Side-chain edits in an antibody Fv modelled against ribosomal protein uL23

The target was the bacterial large ribosomal subunit protein uL23: MRDLFAILRTARITEKATMLREKNQYLFDVDPKATKIDVKKAVEKAFGKKVLKVNLFNVRPKTKWSRMGRPGKTSRIKRAVVQLAPGEKIDIMV

The starting Fv, with heavy (HC) and light (LC) chains each numbered sequentially: VH: QVQLVQSGAEVKKPGSSVKVSCKASGGTRTTYADHWVRQAPGQGLEWIGRILEKFGVLNYNQKFKGRATITADKSTSTAYMELSSLRSEDTAVYYCARDDGGDGDGLAYWGQGTLVTVSS VL: QIQLTQSPSSLSASVGDRVTITCSASSSVSYIYWYQQKPGKAPKAWIYYTNKLHSGVPSRFSGSGSGTDYTLTISSLQPEDFATYYCQQESDLPYTFGGGTKVEIK

All structures and outcomes described here were predicted by computation, and none was measured in an experiment.

1. HC A33G was predicted to be severely damaging. In the starting design, which served as the baseline, this CDR-H1 alanine rested its methyl group against target F5. Glycine has no side chain and allows more backbone motion, so the edit probably both removed support for the phenyl ring and loosened the loop. The mutant could not be placed reliably on the target and was discarded.

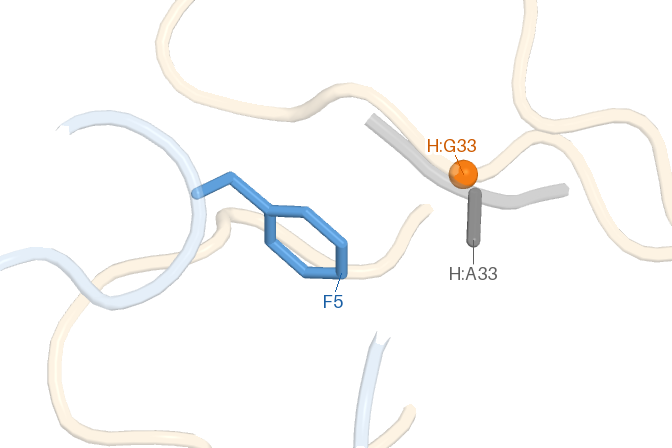
HC A33G beside target F5, with the old side chain in gray, the new one in orange and target residues in blue. In every panel, a dashed line is a polar contact in that particular model; a bond that most other predictions lack is treated as absent in the text.

2. With HC F55A, the modelled interface deteriorated sharply. The CDR-H2 phenylalanine had lain against target L8 and F47, a hydrophobic pair well suited to a broad aromatic ring. Alanine was presumably too short to cover that surface, although no dependable pose emerged to show it. HC F55 was kept.

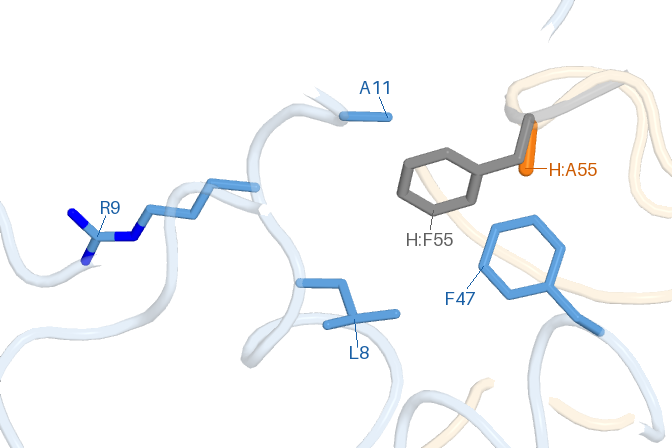
HC F55A laid onto the baseline pose, with target L8, R9, A11 and F47.

3. HC G101E underperformed in silico by a wide margin. This CDR-H3 glycine had skimmed target R2, D3, L4, F5 and K45. The mutant's placement was uncertain, but a glutamate here may have been crowded, repelled by target D3, or unable to adopt the glycine's backbone shape. The baseline was unchanged.

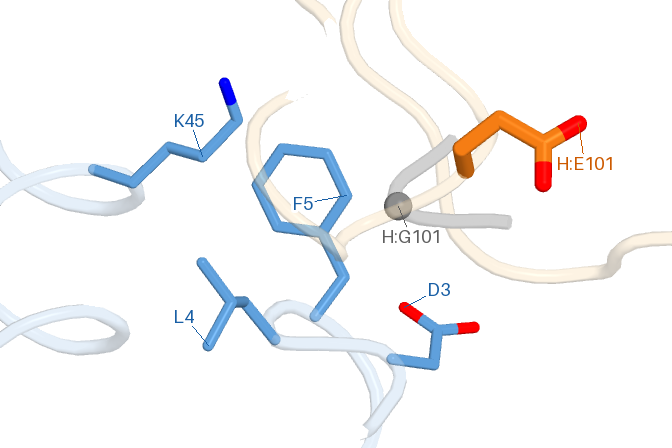
HC G101E with target D3, L4, F5 and K45.

4. HC K54N was predicted to destabilize the complex. The CDR-H2 lysine had made only glancing contact with target L8 and R9, and the mutant gave no trustworthy pose. Asparagine is shorter and uncharged, so lost reach or charge may have mattered, but such faint contacts explained little. Lysine stayed.

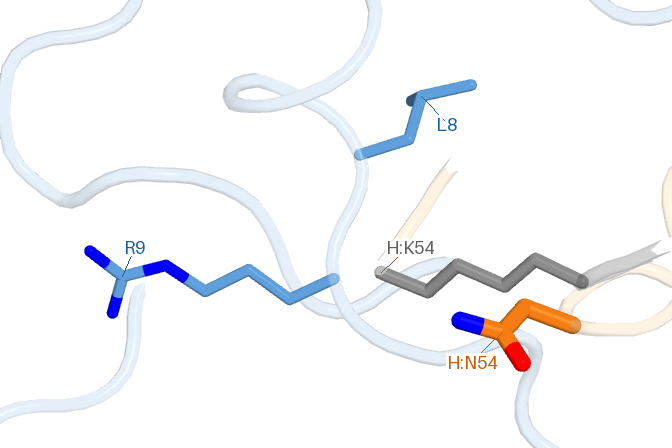
HC K54N near target L8 and R9.

5. HC R29H + HC G101K underperformed the baseline in silico and was dropped. HC R29, in CDR-H1, had formed a salt bridge with target D3, which a shorter, mostly neutral histidine would struggle to replace. Lysine meanwhile added a long side chain where HC G101 had brushed the target's N-terminal stretch. With two edits and no reliable pose, the loss could not be assigned to either.

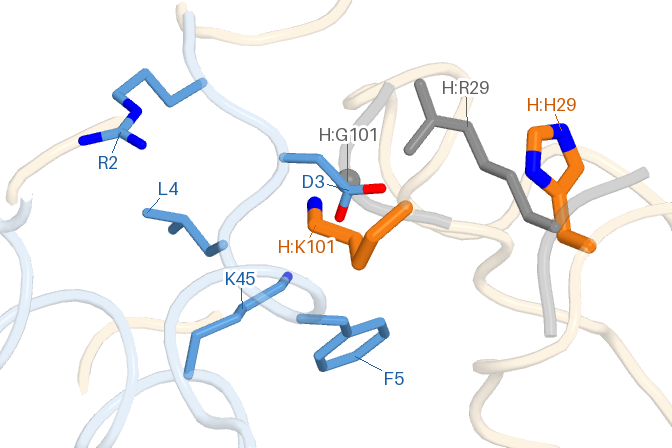
HC R29H + HC G101K with target R2, D3, L4, F5 and K45.

6. HC R50S was predicted to destabilize the complex strongly. From CDR-H2, the arginine had hydrogen-bonded to the backbone of target K45 and A46, near the end of a helix. Carbonyls at a helix end are good partners for a positively charged donor, and serine probably could not reach them. No convincing pose was found, and arginine was retained.

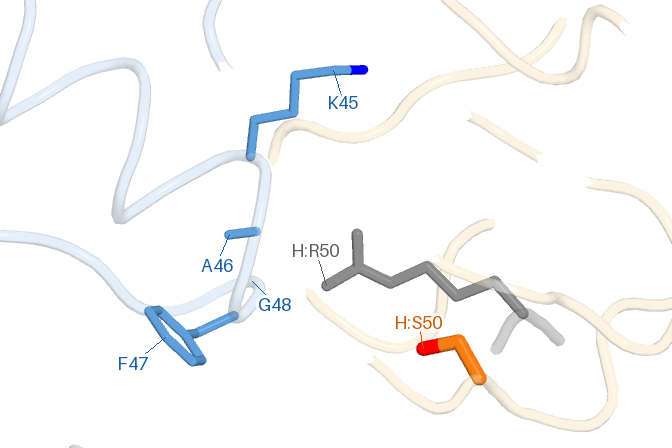
HC R50S with target K45, A46, F47 and G48.

7. The modelled interface deteriorated greatly with HC G101F + HC D103E. Within CDR-H3, HC D103 had held no lasting target contact, whereas HC G101 had grazed target R2 through F5 and K45. The mutant's position was unresolved and neither edit was kept. Acidic, basic and aromatic replacements of HC G101 had now all accompanied losses, suggesting a need for glycine, though only glutamate was tested alone.

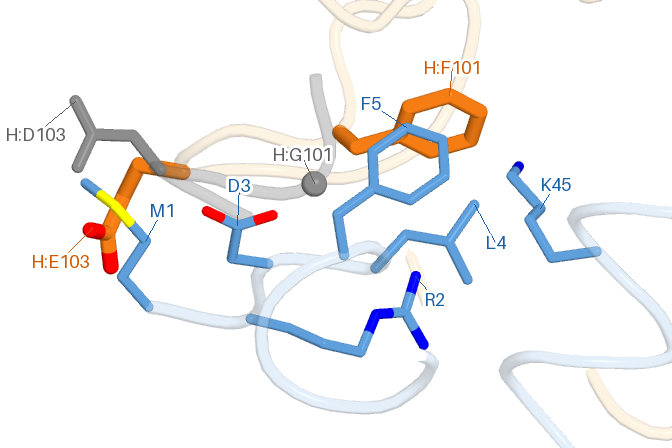
HC G101F + HC D103E with target M1 through F5 and K45.

8. HC K54Y + HC D99P was predicted to be highly damaging. HC K54 had only lightly met target L8 and R9, but HC D99 in CDR-H3 had both pressed against target F5 and formed a salt bridge with target K45. Proline removes that charge and constrains the backbone, a plausible cause, though the tyrosine could also have contributed. The mutant lacked a credible pose and was set aside.

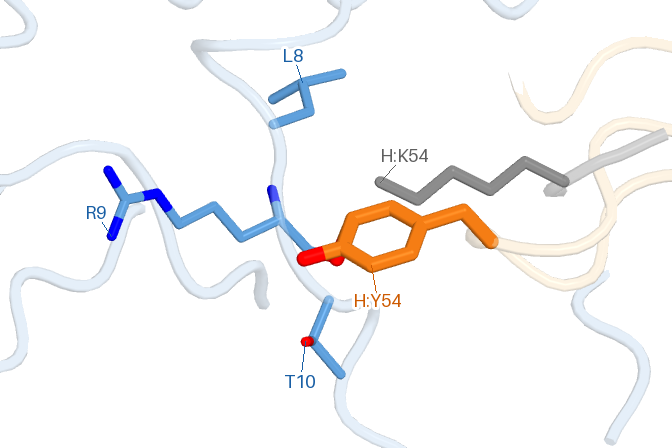
HC K54Y near target L8, R9 and T10.

9. HC D105S + LC Y49W was predicted to be tolerated, with no clear net change. In CDR-H3, serine reduced a salt bridge with target K45 to a faint touch. In CDR-L2, the larger tryptophan settled against target L4 and K41, which tyrosine had scarcely reached. HC L52 also gained packing with target F5, HC F55 with target A46, and HC K54 a hydrogen bond to the target F5 backbone. Gains and losses may have cancelled, and the baseline stood.

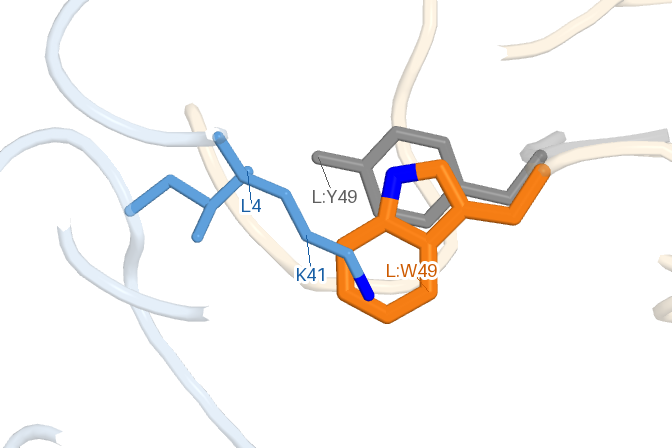
LC Y49W with target L4 and K41.

10. HC Y32F performed about as well as the baseline in silico. Either ring at this CDR-H1 position made only marginal contact with target F5, so the tyrosine hydroxyl appeared to contribute little. The edit was not carried forward.

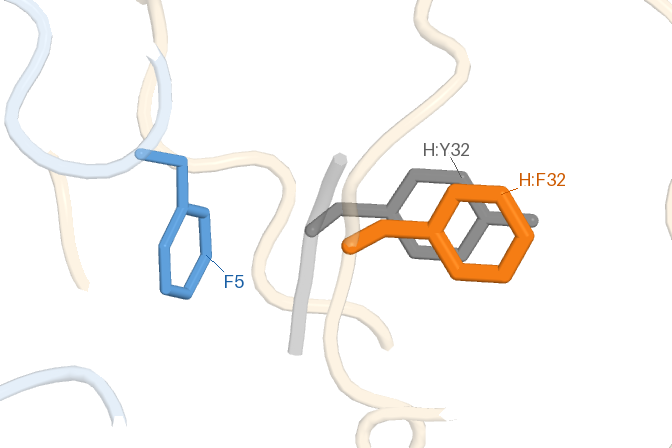
HC Y32F beside target F5.

11. With HC R29Y + LC Y95H, the modelled interface deteriorated. HC Y29 lay against target D3 but could not reproduce the salt bridge. In CDR-L3, histidine lost the tyrosine's light contacts with target K45 and G48, while HC D103 gained packing with target M1. Trading a charge pair for a neutral contact was a likely cost, though it was not isolated. Both edits were rejected.

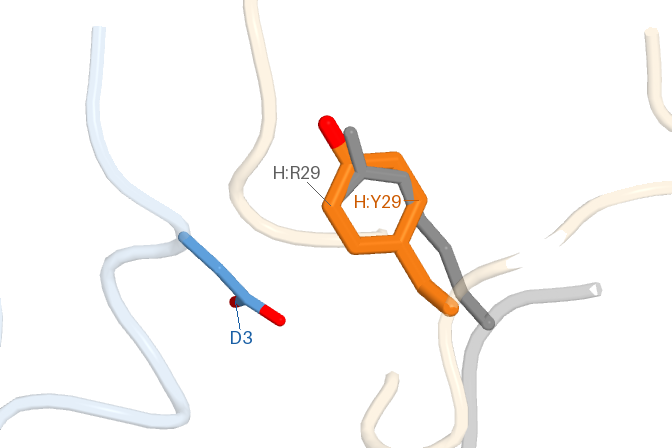
HC R29Y near target D3, with the baseline binder laid onto the mutant's pose.

12. LC L93Y was predicted to be advantageous and became the baseline. This CDR-L3 residue sat against target G48 both before and after the edit. The new contacts arose elsewhere: HC L52 reached target F5, and the HC G102 backbone hydrogen-bonded to target D3. The benefit may therefore have been indirect, through a small change in how the heavy-chain loops were seated.

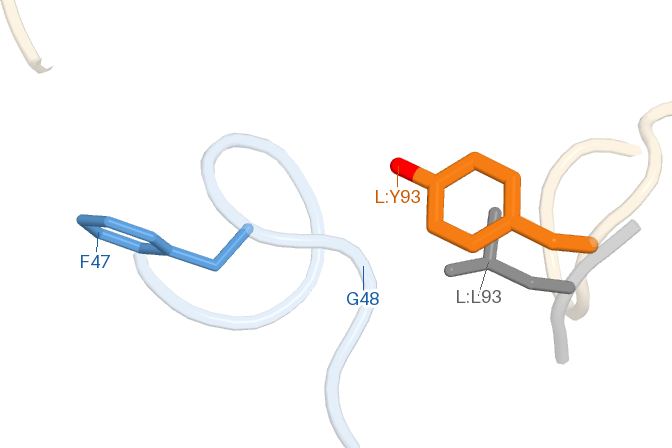
LC L93Y with target F47 and G48.

13. HC N59V greatly underperformed the new baseline in silico. The CDR-H2 asparagine had just reached target F47, whereas valine kept no consistent contact. A branched, nonpolar side chain cannot offer an amide's hydrogen bonds, which may have mattered here, but the small lost contact did not explain the size of the effect. Asparagine remained.

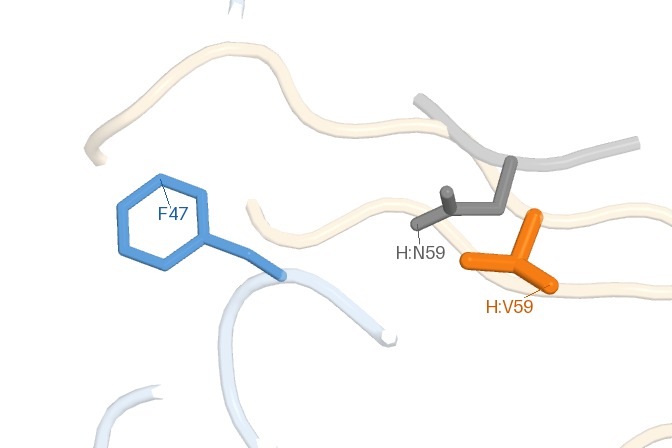
HC N59V beside target F47.

14. The modelled interface improved with LC S91D + LC Y93S, and both CDR-L3 edits entered the baseline. LC S91 had grazed target K50 and LC Y93 had covered target G48, yet neither replacement held a persistent contact. Direct contacts thus did not explain the gain. Aspartate might have offered longer-range attraction to the target's nearby lysines, but the edits were not tested separately. A bulky residue at LC position 93 was evidently dispensable in this combination.

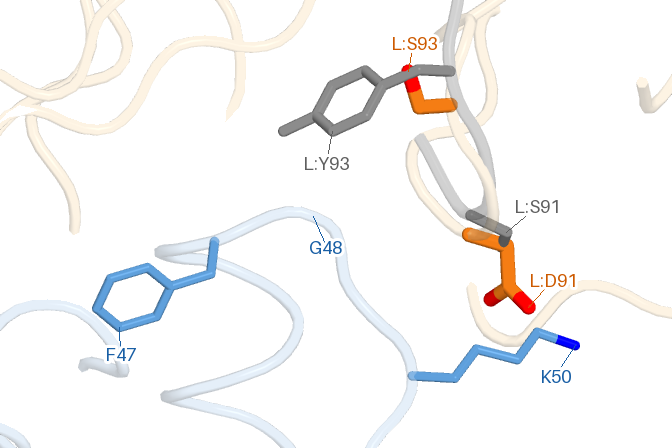
LC S91D + LC Y93S with target F47, G48 and K50.

15. HC K54Y, now on its own, was predicted to be severely damaging. In this baseline the lysine donated a hydrogen bond to the backbone of target R9. The mutant had no well-defined pose and was discarded. Together with the asparagine result, this suggested that the site favored a long, flexible, positively charged side chain over either a short amide or a rigid ring.

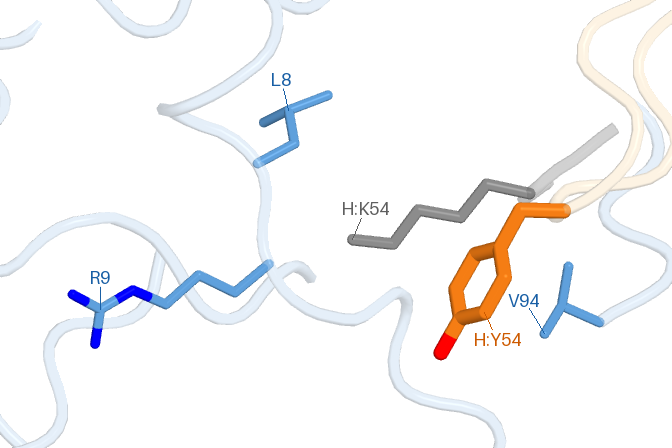
HC K54Y laid onto the baseline pose, with target L8, R9 and V94.

16. HC T31V + LC E90R was predicted to destabilize the complex greatly. HC T31 in CDR-H1 had leaned on target F5, and LC E90 in CDR-L3 had formed a salt bridge with target K45. Valine roughly preserves threonine's shape, whereas arginine would set a positive charge against that lysine. Charge reversal was the likelier cause, but the paired edits and an uncertain pose left this open. The baseline held.

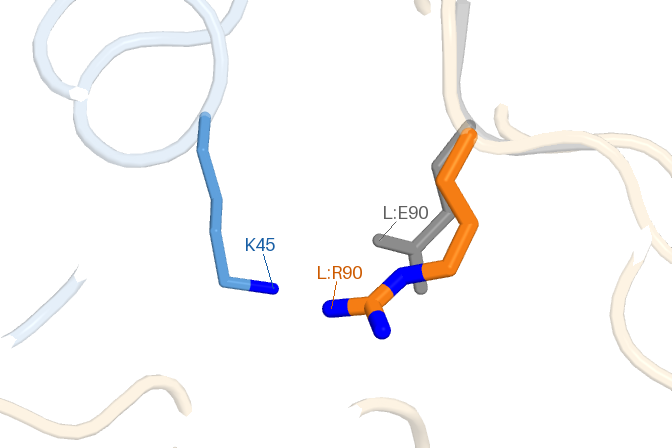
LC E90R laid onto the baseline pose, with target K45.

17. With HC R50F + HC G102N, the modelled interface deteriorated steeply. A phenyl ring cannot donate the hydrogen bonds that HC R50 had made to the backbone of target K45 and A46. Asparagine may also have reshaped CDR-H3 where the HC G102 backbone had bonded to target D3. Either could have accounted for the absence of a reliable pose, and neither edit was adopted.

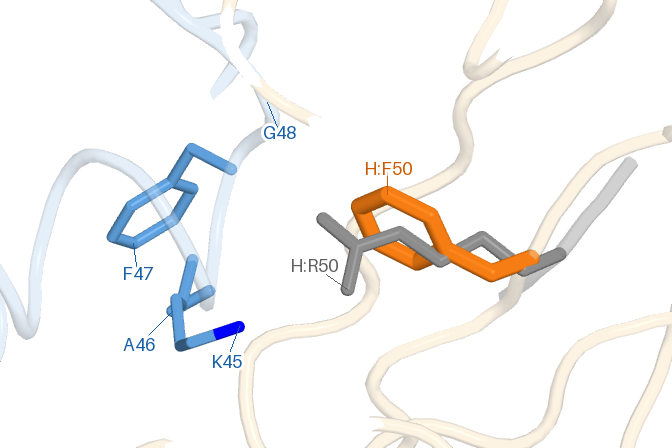
HC R50F with target K45, A46, F47 and G48.

18. HC R29Y + HC T31S underperformed heavily in silico and was not kept. Serine still met target F5, but tyrosine lost the salt bridge to target D3 and found no stable contact. The binder shifted, breaking the hydrogen bond from HC N59 to the target F47 backbone, the bond from the HC G102 backbone to target D3, and the salt bridge between HC D105 and target K45. HC R29 may have helped anchor the pose, although it was never edited alone.

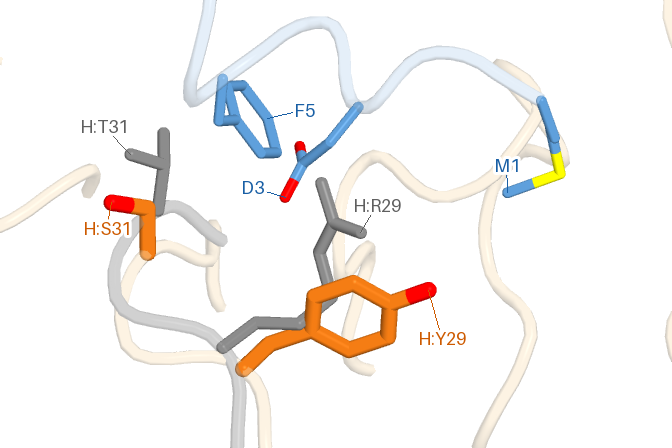
HC R29Y + HC T31S with target M1, D3 and F5, the baseline binder laid onto the mutant's pose.

The best design overall was mutant 14, which differed from the start by LC S91D + LC L93S: VH: QVQLVQSGAEVKKPGSSVKVSCKASGGTRTTYADHWVRQAPGQGLEWIGRILEKFGVLNYNQKFKGRATITADKSTSTAYMELSSLRSEDTAVYYCARDDGGDGDGLAYWGQGTLVTVSS VL: QIQLTQSPSSLSASVGDRVTITCSASSSVSYIYWYQQKPGKAPKAWIYYTNKLHSGVPSRFSGSGSGTDYTLTISSLQPEDFATYYCQQEDDSPYTFGGGTKVEIK

It far outperformed the starting design in silico, and its interface was predicted with moderate confidence.

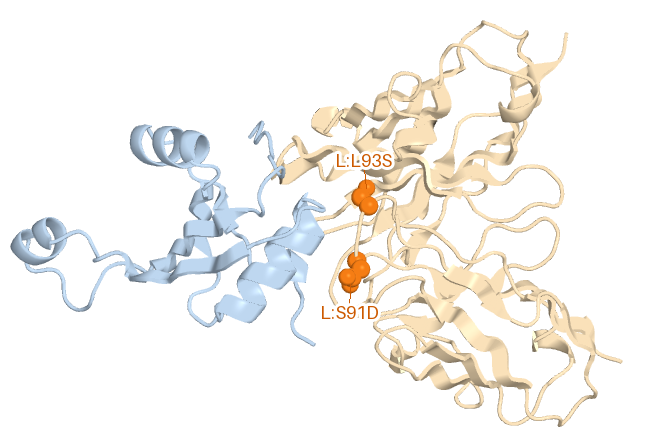
The whole final complex, with the target in pale blue, the binder in pale orange and the side chains of LC D91 and LC S93 as orange spheres.

Taken together, the predictions favored a binder that covered the target's hydrophobic patch with its heavy chain. HC T31, L52 and D99 surrounded target F5, and HC L52 also met target A46. The aromatic HC F55 spanned target L8, A11 and F47, with nonpolar HC V57 adding to the cover of target F47. On the light chain, the rings of LC Y31 and Y49 lay against target M1.

Around that patch, the predictions favored complementary charges and hydrogen-bond donors. Acidic HC D99, HC D105 and LC E90 paired with target K45, and basic HC R29 paired with target D3. The long basic side chains of HC R50 and K54, along with the amide of HC N59, bonded to the target backbone. Glycine appeared to suit HC positions 101 and 102, where CDR-H3 passed close to target D3.

The predictions argued against trimming HC A33 or F55, replacing the donors at HC R50, K54 or N59, and adding a side chain at HC G101. On the weaker evidence of paired edits, they also argued against removing the charge of HC R29 or D99 and reversing that of LC E90. The predicted gains came from CDR-L3, at the edge of the interface, where the favored combination was an acidic residue at LC position 91 with a small polar one at LC position 93.